Engineer: The target is a phosphoesterase from Candidatus Verstraetearchaeota archaeon.

Target sequence: MLNARSLEKLKTLLILSDTHSTSLKQLPKQILDKLSEVDLVLHAGDHTEEGFYDELSSACKLYAVHGNMDSQELKHKLPRSLTIEVKGVKIGLTHPAEGGLPLGIEKRVISAFKDVDVIVYGHTHRASHSKRDNILLINPGSATGAFPALSKTYAILRVEDEKVSFEIIKV

Starting minibinder sequence: MEVLYEHDLGDNRTAYLVRDEDGDVYVGLEVEDVFIKFEWDLSEVDLESWTEEEFIEFVEERLR

Predicted structure:
Amino acid sequence: MLNARSLEKLKTLLILSDTHSTSLKQLPKQILDKLSEVDLVLHAGDHTEEGFYDELSSACKLYAVHGNMDSQELKHKLPRSLTIEVKGVKIGLTHPAEGGLPLGIEKRVISAFKDVDVIVYGHTHRASHSKRDNILLINPGSATGAFPALSKTYAILRVEDEKVSFEIIKV
Amino acid sequence: MEVLYEHDLGDNRTAYLVRDEDGDVYVGLEVEDVFIKFEWDLSEVDLESWTEEEFIEFVEERLR
């Protein structure tokens, strides 16, 4: 189970969402450069085309969920949500359904998971973070600045020994 | 946790059909030292009724 690589203390995750793109070239170069540097990439949905997804998946270790604007092919291929455990930290990934008031979205994403430490979600195109019921909630915003986003944003999660830190970054 | 089926996808990736302690059945994937639990939108599909062949076809299509 444990080997030299498994004993590394730190894993770095790149967190993207709401790219609304047809090809990988539409990502900012700052983000493209990170694809080979991080341990994993999580995409919280609304890619939206299979071409973008296929290229991203070929360029990194990617785990993704579908969003409401994703193509029918991606909605079929990708899960609605997933939970990944990294270094003892349980991370939920989801793209919440349309509708509802902004005040309700955090409750909705929390109700989608059991026993998680972090939830990453998309949909609003608004980078944000909060803590609710001892769960860290992170929305990375739109990596490409897709409307209604005002800027291009992403997040970095660093996981070590059951602890997590994060940074939301404006391109 | 009870493994109902498992399927080698190559490249150190193994898919599982698993029943957890609460009795819920789900598809999981083990890649190196990472485990992922998935939930697809399969509202009319009962995972507990799957044959091994149905499980393999599903994960080959979606996780290969």

Analyst: All structures and binding effects discussed here are predicted, not measured.

Engineer: Does p.Lys37Arg in the binder weaken or strengthen binding to the target?

Analyst: It strengthens predicted binding. Position 37, on the binder's fourth strand, keeps its backbone hydrogen bond with target Thr83. Arginine puts a positive charge near target Lys114, which is normally unfavorable, but binder Asp20 gains a salt bridge to that same lysine, so the benefit may be indirect. This design becomes the reference, the best so far, on which further substitutions are made.

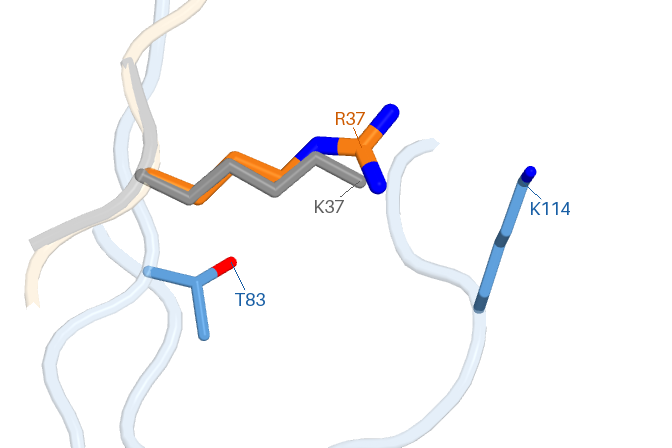
Binder p.Lys37Arg with target Thr83 and Lys114, showing the old side chain in gray, the new in orange and target residues in blue. Each close-up shows one of several predicted models, with close polar atoms joined by dashes; the description keeps to bonds found in a majority of the models.

Engineer: Is binding up, down or flat after p.Phe35Tyr, p.Ile36Val, p.Phe38Trp and p.Arg62Ala?

Analyst: Far down in the prediction, with no reliable placement of the binder. In the reference, Ile36 rests against target Tyr63, Leu82 and Ile84, Phe38 against target Pro79 and Leu82, and Arg62 hydrogen-bonds to target His76. Shrinking one hydrophobic side chain, enlarging another and removing the arginine could each hurt, but their effects can't be separated.

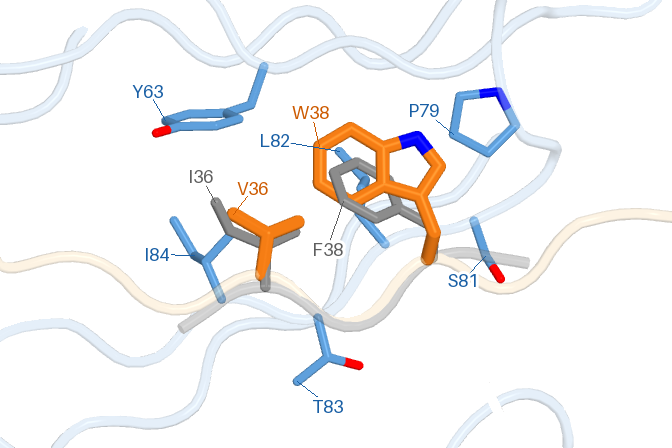
Binder p.Ile36Val and p.Phe38Trp with target Tyr63, Pro79, Leu82 and Ile84.

Engineer: Would a design with p.Phe35Tyr, p.Trp40Phe, p.Leu42Val and p.Glu53Gln outcompete the reference?

Analyst: Yes, it's predicted to. Tyr35 keeps the backbone hydrogen bond to target Glu85. In the loop after that strand, Phe40 loses tryptophan's hydrogen bond to the backbone of target Lys77 but still lies against target Leu78 and Pro79, suggesting the smaller ring is enough. Binder positions 42 and 53 make no lasting target contact before or after. The contacts don't explain the gain, and all four substitutions enter the reference together.

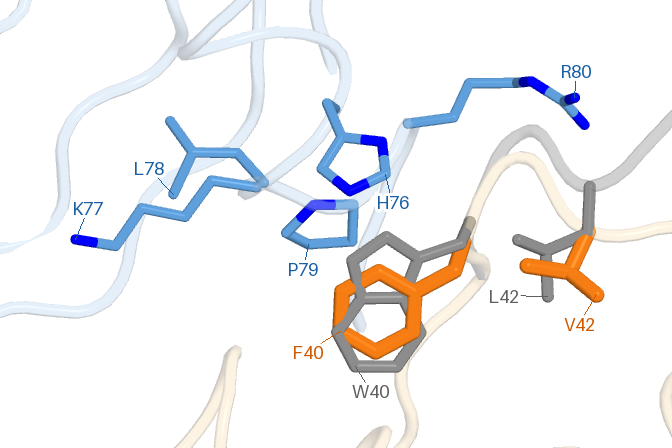
Binder p.Trp40Phe and p.Leu42Val with target Lys77, Leu78 and Pro79.

Engineer: Can you tell me whether p.Val34Asn, p.Ile36Leu, p.Glu39Lys and p.Arg62Asp damage the interface?

Analyst: Yes, predicted binding suffers badly, and the new contacts are too uncertain to read. Val34, which sits against target Ile84, turns polar, and position 36 changes shape. Two charges also reverse: at position 39, whose backbone pairs with target Arg80 and Ser81, and at position 62, beside target His76. Any of these could contribute.

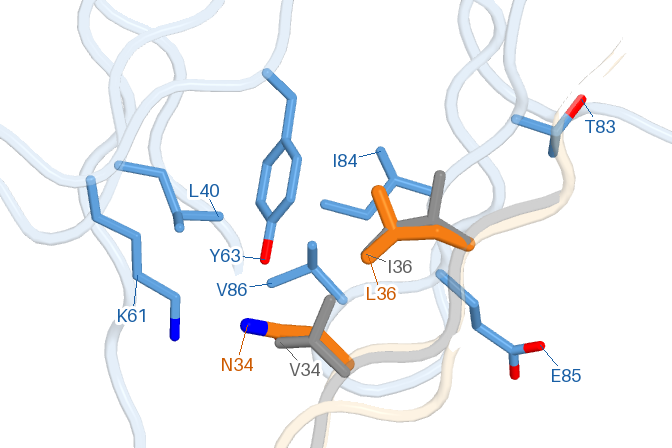
Binder p.Ile36Leu and p.Val34Asn with target Tyr63, Ile84 and Val86.

Engineer: Do p.Asp20Asn, p.Glu32Leu, p.Asp41Lys and p.Glu61Asp weaken or strengthen binding?

Analyst: They greatly weaken it in the model, leaving no trustworthy complex. The reference has Asp20 paired with target Lys114, and Asp41 with target Arg80 and His66. Neutralizing the first and making the second positive plausibly removes attraction and adds repulsion. Binder Glu32 and Glu61 only graze the target to begin with.

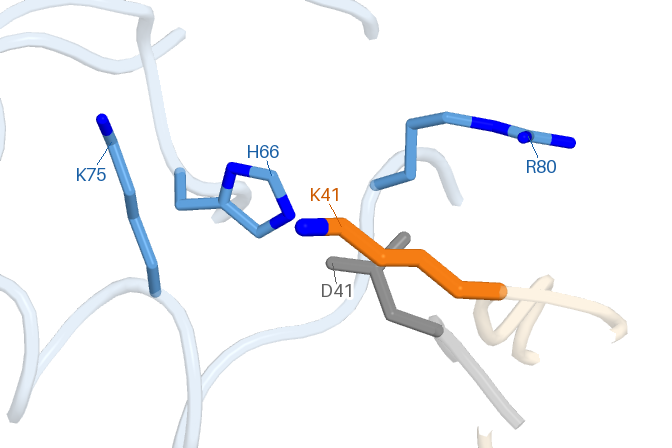
Binder p.Asp41Lys with target His66, Lys75 and Arg80.

Engineer: Up, down or flat after p.Asp24Thr, p.Asp41Glu, p.Glu61Met and p.Arg62Phe?

Analyst: Computed binding is sharply down, and the binder's position is unresolved. Threonine can't keep Asp24's salt bridge to target Lys114, nor can a phenyl ring supply Arg62's hydrogen bonds to target His76. Glu41 retains the charge, though its extra length may fit target His66 and Arg80 poorly. No single cause is isolated.

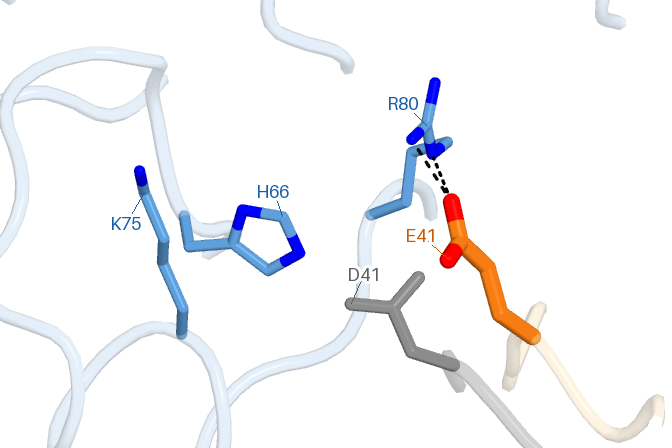
Binder p.Asp41Glu with target His66, Lys75 and Arg80.

Engineer: Would a design carrying p.Leu29Ala, p.Val31Met and p.Arg37Ser outcompete the reference?

Analyst: No, it's expected to lose. On the binder's third strand, Ala29 gives up a faint contact with target Tyr63, while Met31 settles against that ring. Ser37 keeps the backbone bond to target Thr83. Elsewhere, Glu39 and Glu61 gain contacts with target Ser81 and His76 respectively, but Asp33 loses its salt bridge to target Lys87. That loss, or the missing arginine, may outweigh the gains.

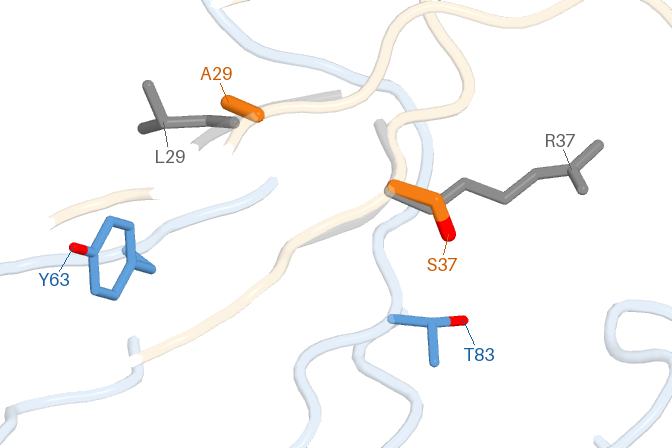
Binder p.Arg37Ser and p.Leu29Ala with target Tyr63 and Thr83.

Engineer: Do p.Asp20Gln, p.Leu29Phe, p.Glu32Phe and p.Asp33Thr damage the interface?

Analyst: Yes, modelled binding suffers severely, and no dependable arrangement emerges. Three acids disappear, including Asp20 and Asp33, the partners of target Lys114 and Lys87. Bulky rings also replace side chains that only brush target Tyr63 and Lys61. Lost charge pairing and crowding are both possible causes.

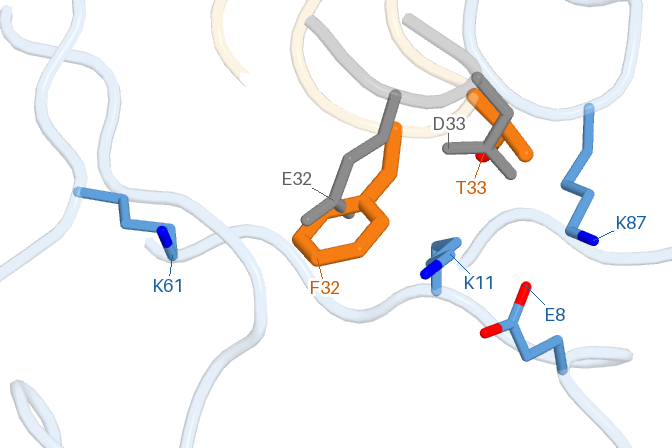
Binder p.Asp33Thr and p.Glu32Phe with target Lys11, Lys61 and Lys87.

Engineer: Is binding weaker or stronger with p.Asp20Asn, p.Ile36Val, p.Arg37Gln and p.Phe40Ile?

Analyst: Much weaker by prediction, without a credible docked structure. Valine offers less surface than Ile36 to target Tyr63, Leu82 and Ile84, and isoleucine lacks the flat ring Phe40 lays on target Leu78 and Pro79. Thinner packing may be responsible, though both charge changes near target Lys114 could matter too.

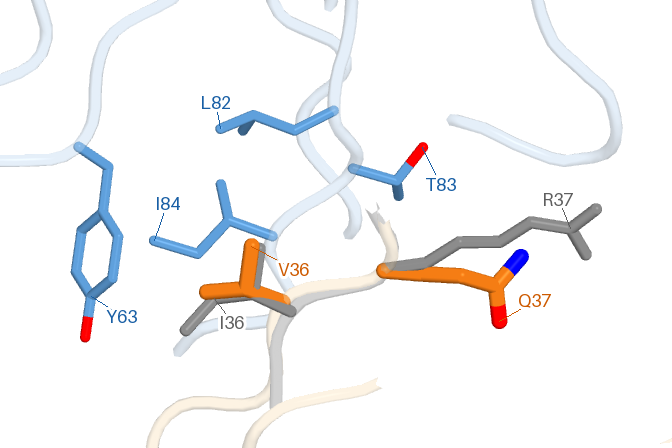
Binder p.Ile36Val and p.Arg37Gln with target Tyr63, Leu82, Thr83 and Ile84.

Engineer: Does binding go up, go down or stay flat with p.Leu9Phe, p.Val31Ala and p.Glu32Gly?

Analyst: Up, as predicted here. Position 9, on the first strand, has no lasting target contact either way. Ala31 skims target Tyr63 as valine does, Gly32 drops a marginal contact with target Lys61, and Glu39 gains packing against target Ser81. These small shifts don't clearly explain the gain, although glycine might ease the turn into the fourth strand. All three substitutions join the reference.

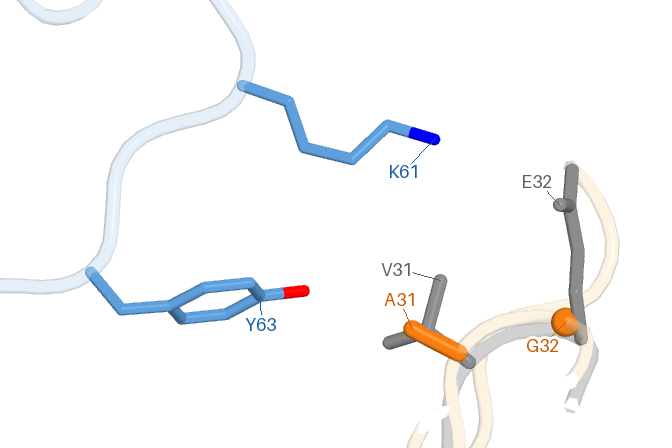
Binder p.Val31Ala and p.Glu32Gly with target Lys61 and Tyr63.

Engineer: Would adding p.Asp22Trp, p.Tyr35Arg and p.Ile36Asn give a design that outcompetes this reference?

Analyst: No, it's predicted to lose by a wide margin. Trp22 leans on target Lys114 in place of a salt bridge, and Arg35 loses the backbone bond to target Glu85. Asn36 hydrogen-bonds to target Tyr63 and still meets Ile84, but leaves Leu82. Binder Asp20 picks up target Lys114, yet Asp33 loses its bridges to target Lys11 and Lys87. Together, the substitutions appear to loosen this end of the strand.

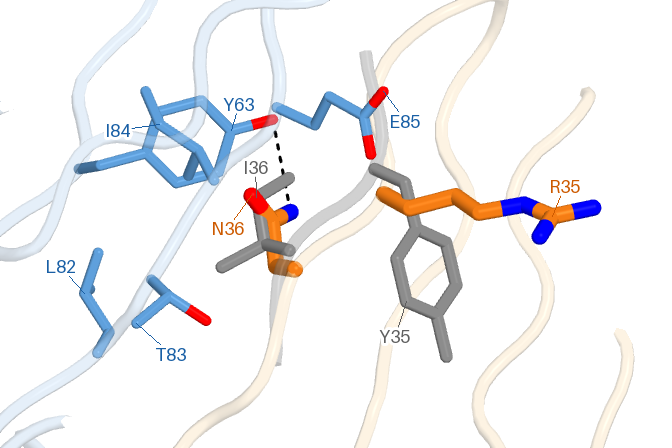
Binder p.Ile36Asn and p.Tyr35Arg with target Tyr63, Leu82, Ile84 and Glu85.

Engineer: Can you say whether p.Leu29Met, p.Asp33Glu, p.Ile36Trp and p.Arg37Ser harm the interface?

Analyst: Yes, computed binding suffers greatly, despite several added contacts. Met29 lies against target Tyr63, Trp36 extends to target Leu40, and Ser37 adds a hydrogen bond to target Thr83. Glu33, however, loses aspartate's bridges to target Lys11 and Lys87. Those may matter more, or tryptophan may be too bulky; more contact needn't mean a better fit.

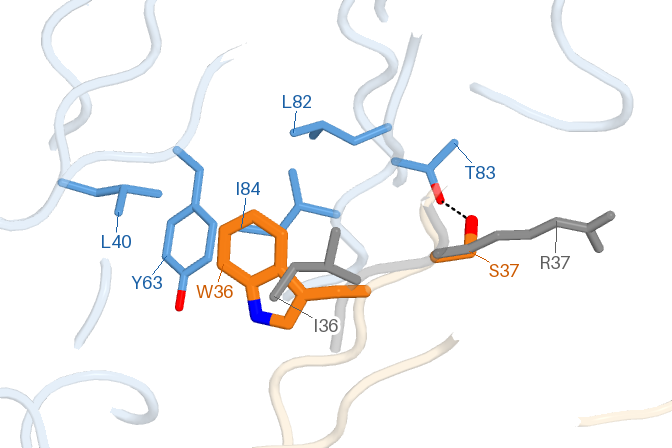
Binder p.Ile36Trp and p.Arg37Ser with target Leu40, Tyr63, Leu82, Thr83 and Ile84.

Engineer: Do p.Asp24Glu, p.Asp33Asn, p.Arg37Gln and p.Glu39Asn weaken or strengthen binding?

Analyst: They weaken predicted binding. Positions 37 and 39 keep their backbone bonds, and Asn39 adds a hydrogen bond to target Ser81. Glu24 loses only a glancing contact with target Lys114, but Asn33 forfeits the bridges to target Lys11 and Lys87. Asparagine is about aspartate's size, so the missing charge is a reasonable suspect, though not an isolated one.

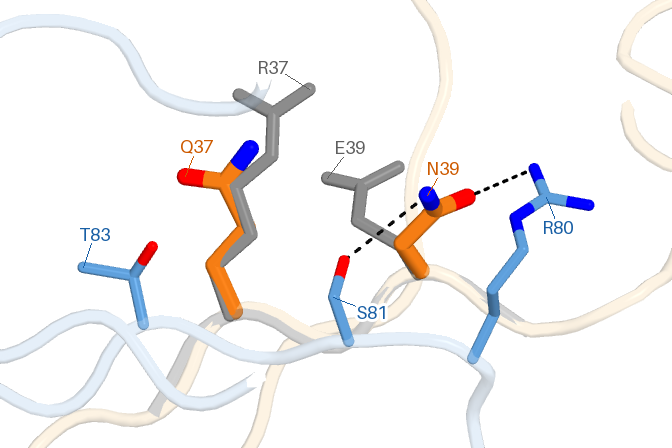
Binder p.Glu39Asn and p.Arg37Gln with target Arg80, Ser81 and Thr83.

Engineer: Up, down or flat with p.Asp22Asn, p.Tyr35His, p.Ile36Val and p.Phe40Met?

Analyst: Modelled binding is far down. His35 and Val36 keep their partners, but Asn22 loses target Lys114, and Met40 leaves target Leu78 and Pro79. Nearby, Glu39 loses its backbone bond to target Arg80, and Asp41 its hydrogen bond to target His66. This suggests a rigid ring at position 40 helps seat its neighbors.

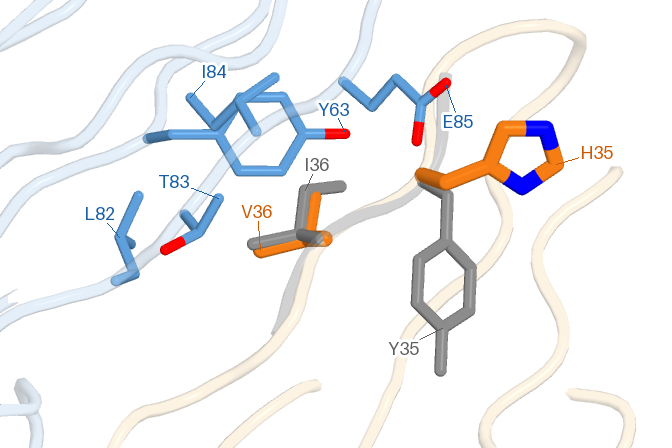
Binder p.Ile36Val and p.Tyr35His with target Tyr63, Leu82, Ile84 and Glu85.

Engineer: Would the p.Asp33Glu, p.Arg37Tyr and p.Glu39Ile design beat the reference to the target?

Analyst: No, it's expected to lose heavily. Glu33 pairs with target Lys87 but not Lys11. Tyr37 and Ile39 retain their backbone bonds, though position 39 stops packing against target Ser81, and Asp20 gains a bridge to target Lys114. Removing an acid near target Arg80 may hurt, but these modest contact changes don't account for so large a drop.

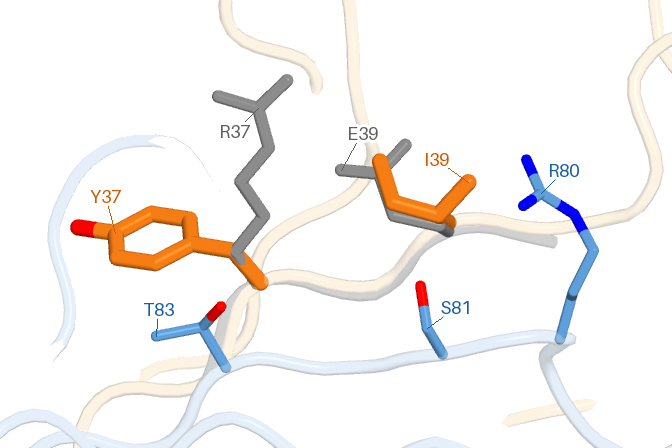
Binder p.Glu39Ile and p.Arg37Tyr with target Arg80, Ser81 and Thr83.

Engineer: Does p.Val34Met damage the interface?

Analyst: No, binding is predicted to hold about level. Valine contacts target Ile84, whereas the longer methionine reaches target Leu40 and Val86, apparently an even exchange of hydrophobic packing. Binder Phe38 gains target Tyr63, while Glu39 loses packing against target Ser81. The reference keeps valine.

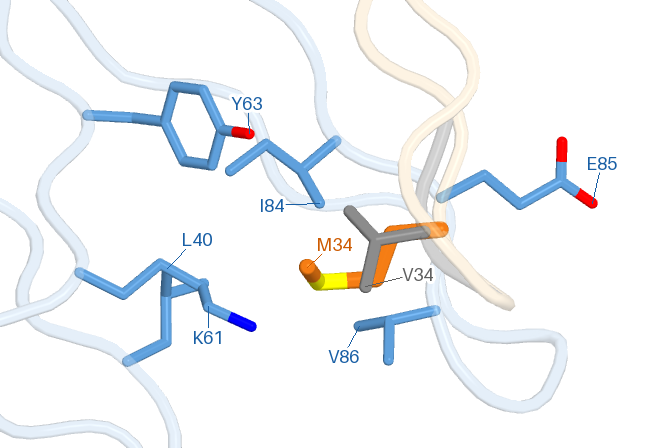
Binder p.Val34Met with target Leu40, Ile84 and Val86.

Engineer: Do p.Phe40Leu, p.Glu61Phe and p.Arg62Gln weaken or strengthen binding?

Analyst: They weaken it in the prediction. On the binder's second helix, Phe61 nestles against target Tyr53, Lys77 and Leu78, while Gln62 trades arginine's hold on target His76 for a bond to the Lys77 backbone. Binder Leu40 only grazes target Pro79 and Arg80. Although Arg64 gains a bridge to target Asp54, Asp22 loses target Lys114, and Asp41 loses target His66 and Arg80. The binder seems to shift toward its helix contacts at the loops' expense.

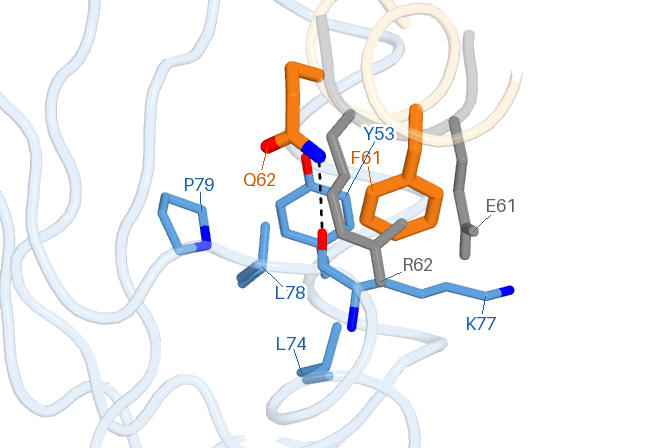
Binder p.Arg62Gln and p.Glu61Phe with target Tyr53, Lys77 and Leu78, the old binder overlaid on the new pose.

Engineer: Is binding up, down or flat after p.Arg13Lys, p.Glu21Asp and p.Glu57Asp?

Analyst: Essentially flat, as computed. These positions lie in the binder's second strand, a loop and the second helix, with no persistent target contact before or after. Each also keeps its charge, which probably helps explain the tolerance. The reference stands.

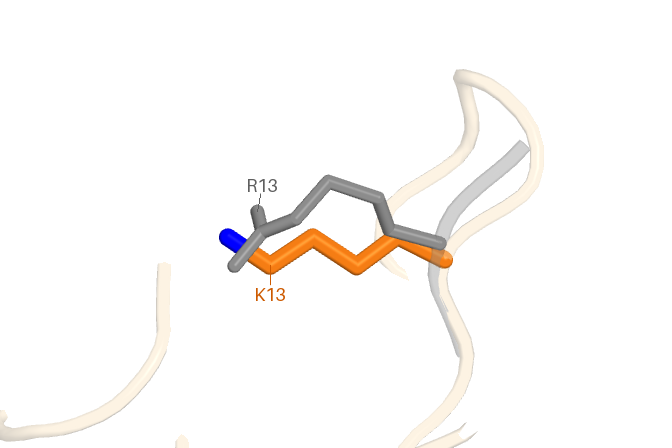
Binder p.Arg13Lys, with no target residue near enough to draw.

Engineer: Would the p.Glu30Gln design outcompete the reference?

Analyst: Plausibly not; they're predicted to be evenly matched. Neither side chain at this third-strand position engages the target steadily, so this charge seems dispensable. Binder Glu39 loses packing against target Ser81 at no evident cost. The substitution isn't carried forward.

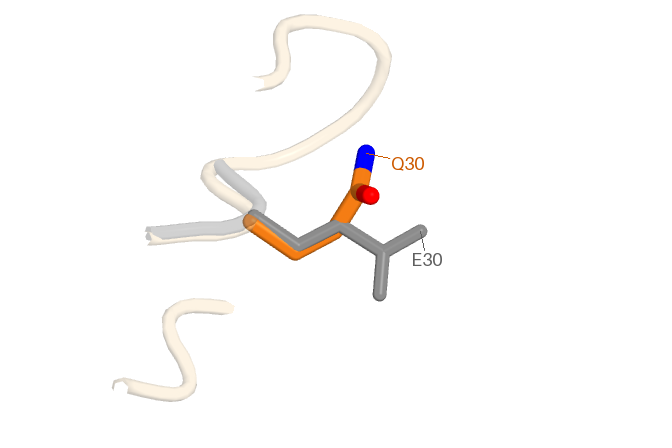
Binder p.Glu30Gln, with no target residue close enough to show.

Engineer: Which design is best overall?

Analyst: The one combining p.Leu9Phe, p.Val31Ala, p.Glu32Gly, p.Phe35Tyr, p.Lys37Arg, p.Trp40Phe, p.Leu42Val and p.Glu53Gln. Its predicted binding is far better than the starting design's, and its interface is modelled with confidence.

Final sequence: MEVLYEHDFGDNRTAYLVRDEDGDVYVGLEAGDVYIRFEFDVSEVDLESWTEQEFIEFVEERLR

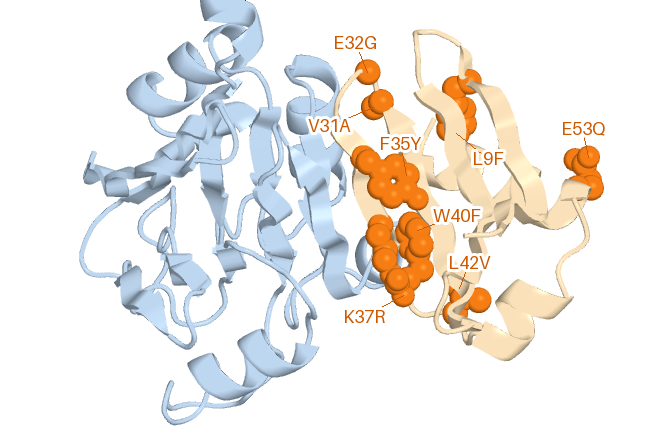
The final complex, with the target pale blue, the binder pale orange and side chains that differ from the start as orange spheres.

Engineer: What does this target want from a binder?

Analyst: The predictions favor a strand that pairs with the target's backbone from Arg80 to Glu85, through binder Tyr35, Arg37 and Glu39. Arginine at 37 is the only improvement shown by a single substitution. Hydrophobic side chains alternate with these: valine or methionine at 34, isoleucine at 36 over target Tyr63, Leu82 and Ile84, and phenylalanines at 38 and 40 around target Pro79.

They also favor aspartates in the binder's loops facing positive charges: Asp22 for target Lys114, Asp33 for target Lys11 and Lys87, and Asp41 for target Arg80. From the helix, Arg62 holds target His76 and Lys77.

They disfavor designs that replace Ile36, remove the ring at 40, give up Arg37, Glu39 or Arg62, or alter those aspartates, even to glutamate at 33 or 41. Those substitutions all come in groups, so individual blame remains an inference. Extra packing gained while the loop salt bridges are lost isn't predicted to pay.